The starting design was a helical minibinder of 82 residues, modelled against the UPF0201 protein DRO42_00580 from a Candidatus Bathyarchaeota archaeon. All structures and changes in binding described here were predicted by computation, and none was measured.

Target sequence: MTRVEIAVEAVVNPTESVEKVERAVRNVLGDVDLKQHTRGNTTVLECHMNGVESLRHLREQLRRARIRGAARALLTRSTQGSTLIFGLNRQAAYAGRVSFYHSREAPLGPIKITIRGDVDAAIRYLCEQ

Starting binder sequence: SEEEEKEAAEEFENRVFGFLLVLLQVIQANEVKVDEKEYKELLKSLETITVKNAKKVLKKAIKVYKKLPKKYQKKVMKEFNQ

Computed backbone of the complex, before any changes:
Amino acid sequence: MTRVEIAVEAVVNPTESVEKVERAVRNVLGDVDLKQHTRGNTTVLECHMNGVESLRHLREQLRRARIRGAARALLTRSTQGSTLIFGLNRQAAYAGRVSFYHSREAPLGPIKITIRGDVDAAIRYLCEQ
Amino acid sequence: SEEEEKEAAEEFENRVFGFLLVLLQVIQANEVKVDEKEYKELLKSLETITVKNAKKVLKKAIKVYKKLPKKYQKKVMKEFNQ
């Protein structure tokens, strides 16, 4: 029985290459199985994972960036019931840094992460362990 | 209308939350030296911000922002607006 399901989504904008968006995602999430889908004229990269262990690379990136305090506040605020939705700044990710997406005003949009199930366990794993 | 005022206040609070988040991320990631009391107060404010206190939170955040070295002020504004 899966306690935590994780979905990652990154839209590939017309001005971006798929390879650069893949690199941004892998810089913050590690070696994940990204699948390319087309929705009309829009390319989307997606990944589905199970268990908090799949967030290990992100946890390491949050530690290295020393932003786990801000992360805990954001993730707690972004939780509704058993669902947590947040974003990572993709321009920071291109540069190999982890930074949270903070506004719809960012021109390229987020690397979107949806966590469902035991979201408190996911937050503890990312921010306290 | 009351609905419009509510939406504007919520939008303002969300913008303050975003600014505070970016500010704290830049400080933490770059180990910028800041007053420890003010820093801890901002971190707590990130967790406790409401529509009612958003103006006060913004004032505290701006006070810290203006004390940063200019290269980090520039980085905060670049990330907040991008």

Binder helix 1 lay across a mostly helical stretch of the target, from R66 to R77, and the target loop running from S99 to R104. Along this helix, F17 and L21 packed against target L74, and V22 against target H102. Binder helix 2 rested on target G69, A70 and A73, while helix 4 reached target H102. Binder E11, E13 and E31 formed salt bridges with target R104, R77 and R66, respectively. Each mutant was compared with its parent, the best design at that point.

## Mutant 1: A29V

Binder A29, in helix 1, grazed target A65 and I67. The A29V variant showed greatly reduced predicted binding, and the parent was kept. The mutant could not be placed on the target with confidence, so its contacts were unknown. The branched valine may have needed more room than this position offered.

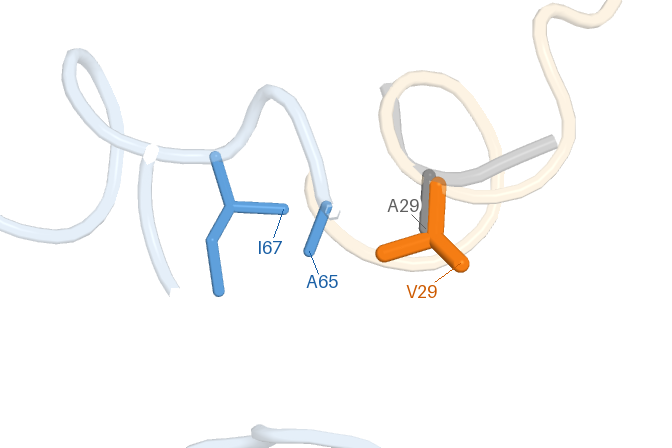
A29V laid onto the parent's pose near target A65 and I67, with the old side chain in gray, the new one in orange and target residues in blue. Dashes in these pictures mark polar contacts in a single prediction; the description keeps to bonds found in a majority of the models.

## Mutant 2: N14S

Binder N14, in helix 1, formed a hydrogen bond with target R77. In the predictions, the N14S variant performed on par with the parent and was not adopted. The shorter serine lost this bond and only brushed target R104, while binder Q28 stopped packing on target R66. The hydrogen bond apparently contributed little.

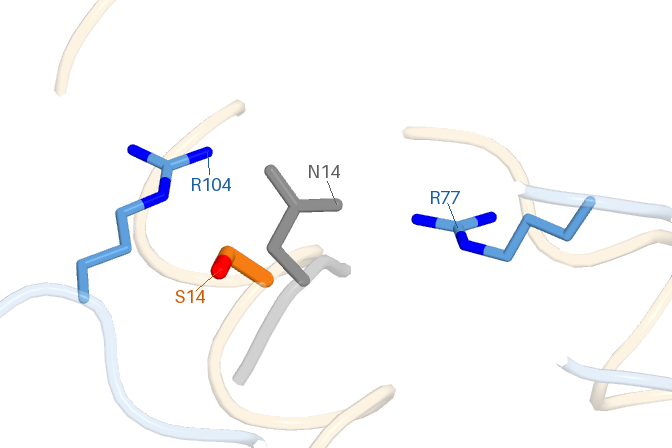
N14S with target R77 and R104.

## Mutant 3: E11Q

Binder E11, in helix 1, was paired with target R104 in a salt bridge. For this binder, E11Q was predicted to be binding-neutral, and the parent was retained. Glutamine, similar in size but uncharged, made no lasting contact with the target. The ion pair seemed dispensable, as is common where water competes for both charges.

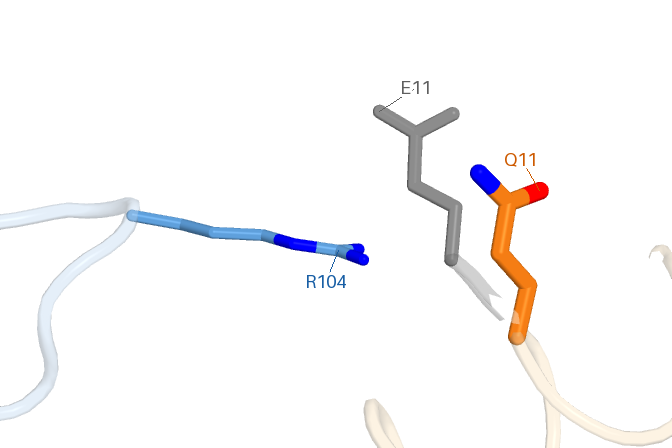
E11Q with target R104.

## Mutant 4: Q25Y

Binder Q25, in helix 1, packed on target S99 and F100 and hydrogen-bonded to S99 and the F100 backbone. With Q25Y, the modelled hold on the target loosened sharply, and the mutation was discarded. No reliable binding pose emerged. A glutamine amide can donate and accept hydrogen bonds at once, and the bulky tyrosine ring probably could not reproduce that arrangement against the loop.

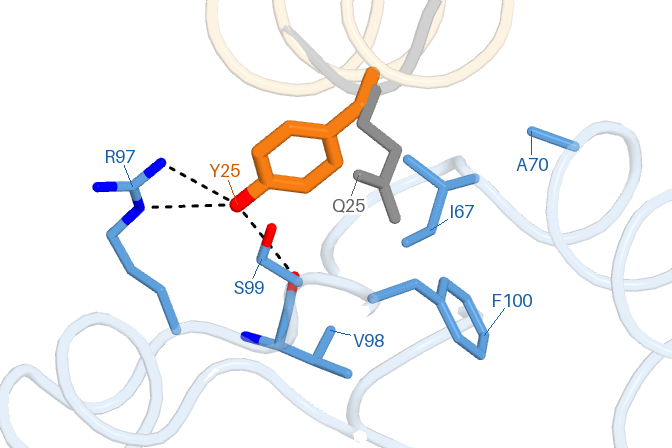
Q25Y with target I67, A70 and R97 to F100.

## Mutant 5: Q28L

Binder Q28, in helix 1, lay against target R66 and I67. With Q28L introduced, the predicted affinity fell steeply, and the parent stayed in place. The position of the mutant on the target was uncertain. Leucine has a branched, nonpolar tip, which may have been a poor match for the polar backbone groups in this part of the target.

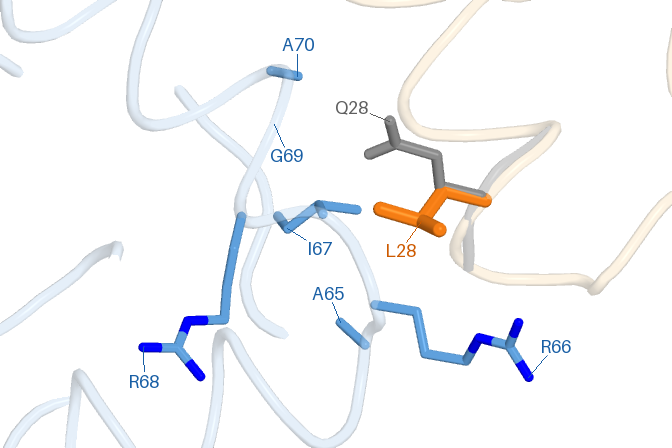
Q28L laid onto the parent's pose, with target A65 to A70.

## Mutant 6: L43F

Binder L43, in helix 2, packed on target G69. Our model suggested that L43F hindered recognition of the target, so it was not kept. The mutant had no dependable pose. Glycine leaves a shallow patch on a helix surface, and leucine may have covered it better than a larger, rigid ring could.

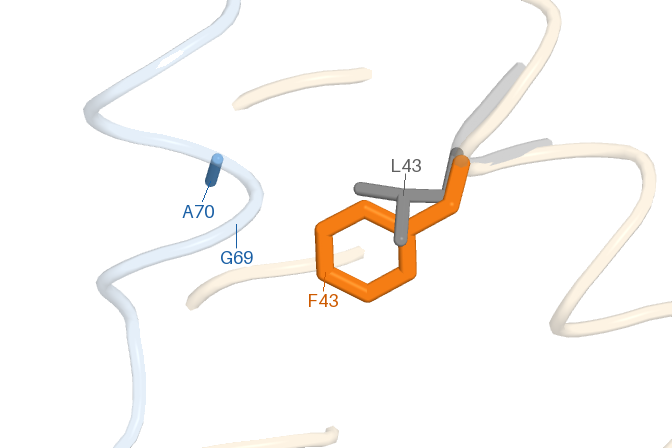
L43F with target G69 and A70.

## Mutant 7: Q28E

Here the helix 1 glutamine that rested on target R66 and I67 was replaced by its acidic counterpart. The Q28E variant showed greatly improved predicted binding and became the parent.

E28 packed on target I67, G69 and A70 and hydrogen-bonded to the backbone of the last two. Backbone NH groups near the start of a helix often lack partners, and a carboxylate suits both these groups and the partial positive charge there. This could explain why glutamate surpassed glutamine while leucine fell far short.

Elsewhere, binder L21 gained packing on target F100, binder E47 reached target T76, and binder I49 made a backbone hydrogen bond to target R77. Binder E11 lost its salt bridge, and binder Q25 its packing on target F100.

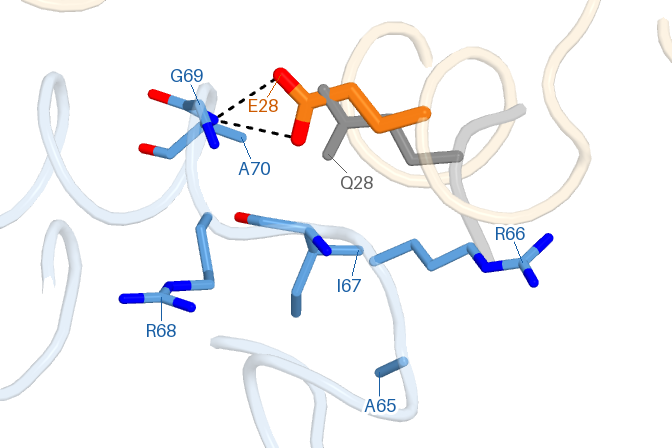
Q28E with target A65 to A70.

## Mutant 8: L43Q

In the Q28E parent, binder L43 still covered target G69. The L43Q variant was predicted to perform far worse than this parent and was set aside. Glutamine kept no persistent contact with the target. Together with the phenylalanine result, this suggested that the patch required a nonpolar side chain of moderate size.

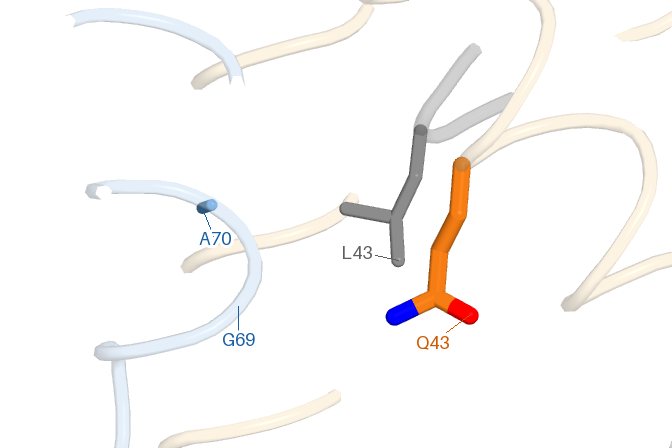
L43Q with target G69 and A70.

## Mutant 9: E38D

Binder E38, in helix 2, had no regular contact with the target. For this binder, E38D was predicted to help binding, and it was carried forward alongside Q28E. Aspartate kept the charge on a shorter side chain and likewise stayed clear of the target. The contacts did not explain the gain.

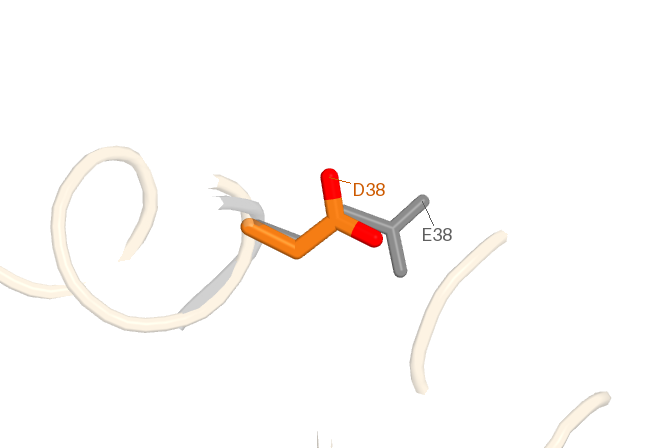
E38D, with no target residue close enough to be drawn.

## Mutant 10: A29Q

In the Q28E/E38D parent, binder A29 lightly touched target A65, R66 and I67. With A29Q, the computed hold on the target loosened greatly, and alanine was retained. Glutamine packed on target I67, but binder L21 lost its contact with target F100. Both valine and glutamine had now fared badly here, suggesting that added bulk disturbed the seating of helix 1.

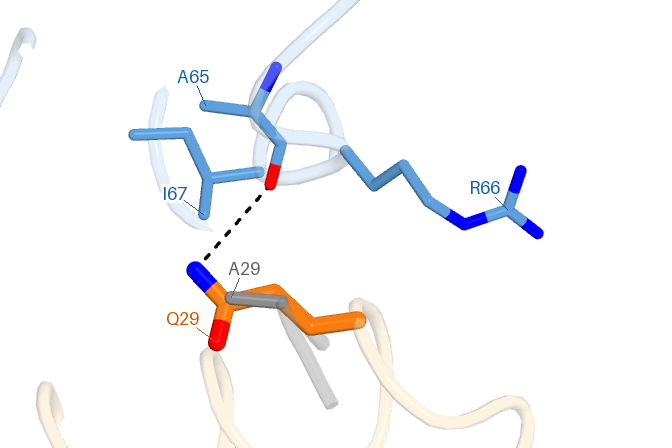
A29Q with target A65, R66 and I67.

## Mutant 11: E47A

Binder E47, in helix 2, packed on target A73 and T76. With E47A introduced, the predicted affinity dropped substantially, and the parent was kept. Alanine still met target A73 but no longer reached T76, and binder L21 again came away from target F100. The length of glutamate probably mattered for packing, although this mutant could not separate length from charge.

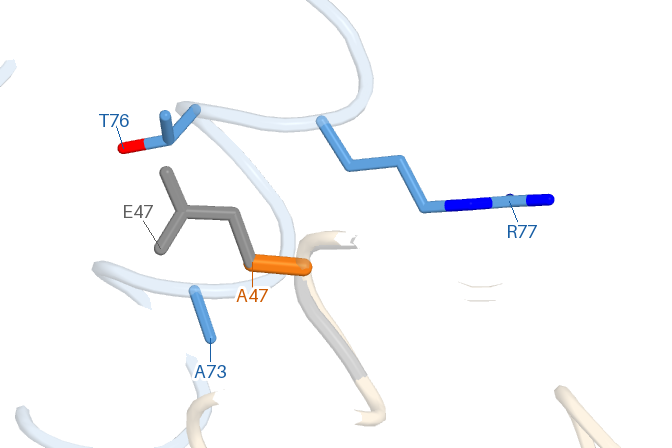
E47A with target A73, T76 and R77.

## Mutant 12: L46F

Binder L46, in helix 2, sat on target A70 and A73. Our model suggested that L46F strongly hindered recognition, and it was not adopted. The ring packed on target A73 and L74 but left A70. Binder L43 also lost target G69, and binder E47 lost target T76. The larger side chain may have levered helix 2 away from this surface of small residues.

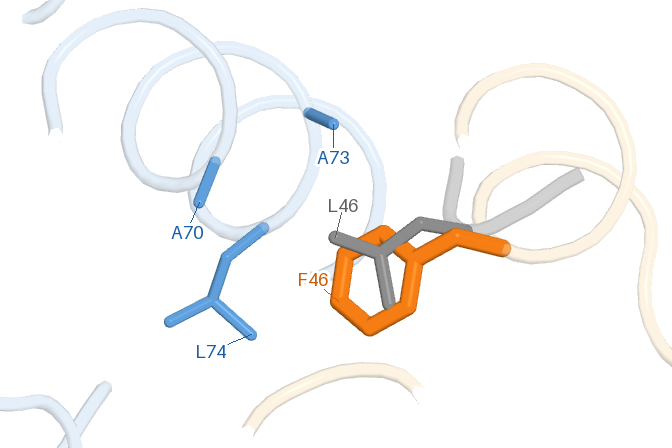
L46F with target A70, A73 and L74.

## Mutant 13: L46Q

The same leucine over target A70 and A73 was next exchanged for glutamine. The L46Q variant showed much weaker predicted binding, and the parent remained. Its placement on the target could not be trusted. An amide would find little to bond with on two alanine methyl groups, so position 46 appeared to need both the size and the nonpolar character of leucine.

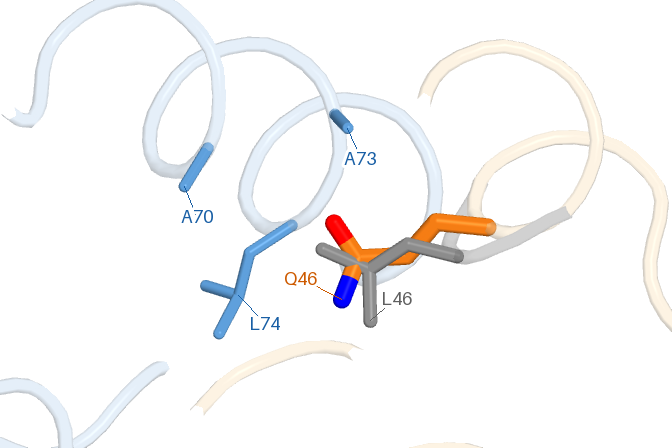
L46Q with target A70, A73 and L74.

## Mutant 14: F80D

Binder F80, in helix 4, made only glancing contact with target H102 in the parent. The F80D variant was predicted to perform worse than the parent and was dropped. Aspartate formed a salt bridge with target R104, but binder L21 lost its packing on target F100 and binder Q25 its hydrogen bond to target S99. The new ion pair apparently did not compensate for the poorer fit of helix 1 against the loop.

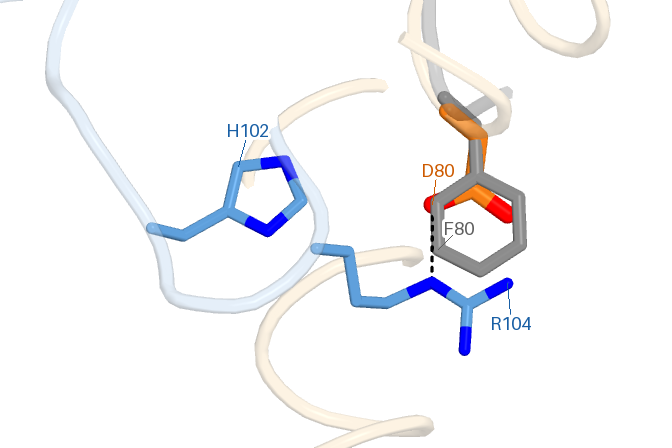
F80D with target H102 and R104.

## Mutant 15: L43F

Phenylalanine was again substituted for binder L43 over target G69, this time in the Q28E/E38D parent. For this binder, L43F was predicted to hinder binding severely, and leucine was kept. The ring packed on target G69 and A70, but binder L21 lost target F100 and binder E47 lost target T76. The added local contact seemed to come at the expense of the wider fit.

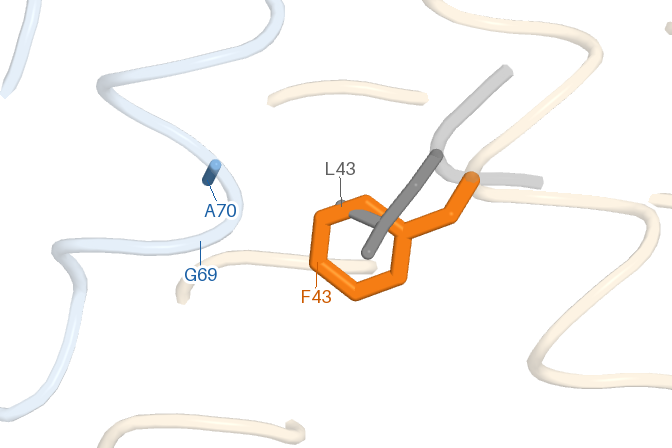
L43F with target G69 and A70.

## Mutant 16: E13F

Binder E13, in helix 1, formed a salt bridge with target R77. With E13F, the predicted hold on the target tightened, and the mutation was adopted. Phenylalanine only skimmed target R77, but binder L46 and E47 gained backbone hydrogen bonds to that arginine. Removing the competing carboxylate may have freed R77 to engage the end of helix 2. Whether the aromatic ring itself was needed remained untested.

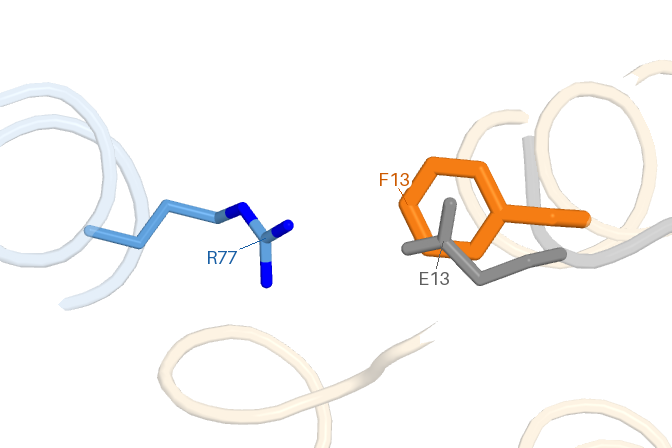
E13F with target R77.

## The final design and the target's preferences

The best design was E13F/Q28E/E38D. Its predicted binding was far better than that of the starting design, and its interface was modelled with confidence.

Final binder sequence: SEEEEKEAAEEFFNRVFGFLLVLLQVIEANEVKVDEKDYKELLKSLETITVKNAKKVLKKAIKVYKKLPKKYQKKVMKEFNQ

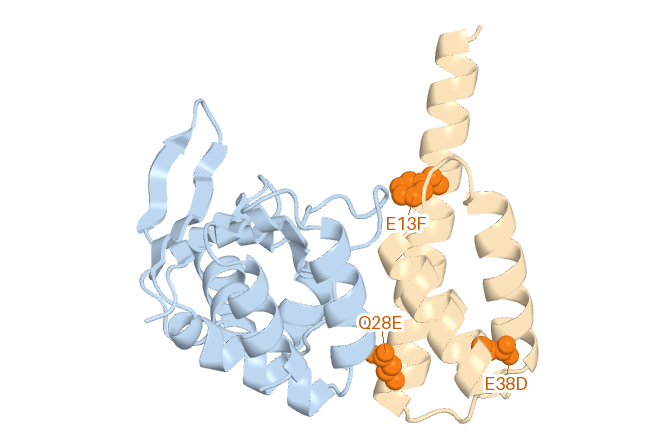
The final complex, with the target in pale blue, the binder in pale orange and the side chains that differ from the start as orange spheres.

On binder helix 1, the predictions favored glutamate at position 28, bonded to the backbone of target G69 and A70, with a small alanine beside it at 29. They also favored keeping glutamine at 25 against target S99 and F100. On helix 2, they favored leucines at 43 and 46 over target G69, A70 and A73, and the long glutamate at 47 reaching target T76. Target R77 was held by the backbone of binder residues 46, 47 and 49, and phenylalanine was preferred to glutamate at nearby position 13. Aspartate at 38 was favored for no evident reason.

Binder F17, L21, V22 and E31 completed the interface, on target L74 and R77, F100, H102 and R66, respectively, but were never varied. The predictions argued against larger residues at 29, tyrosine at 25, leucine at 28, aromatic or polar replacements at 43 and 46, alanine at 47 and aspartate at 80. Overall, they favored close packing and hydrogen bonds involving backbone atoms over salt bridges from positions 11, 13 or 80.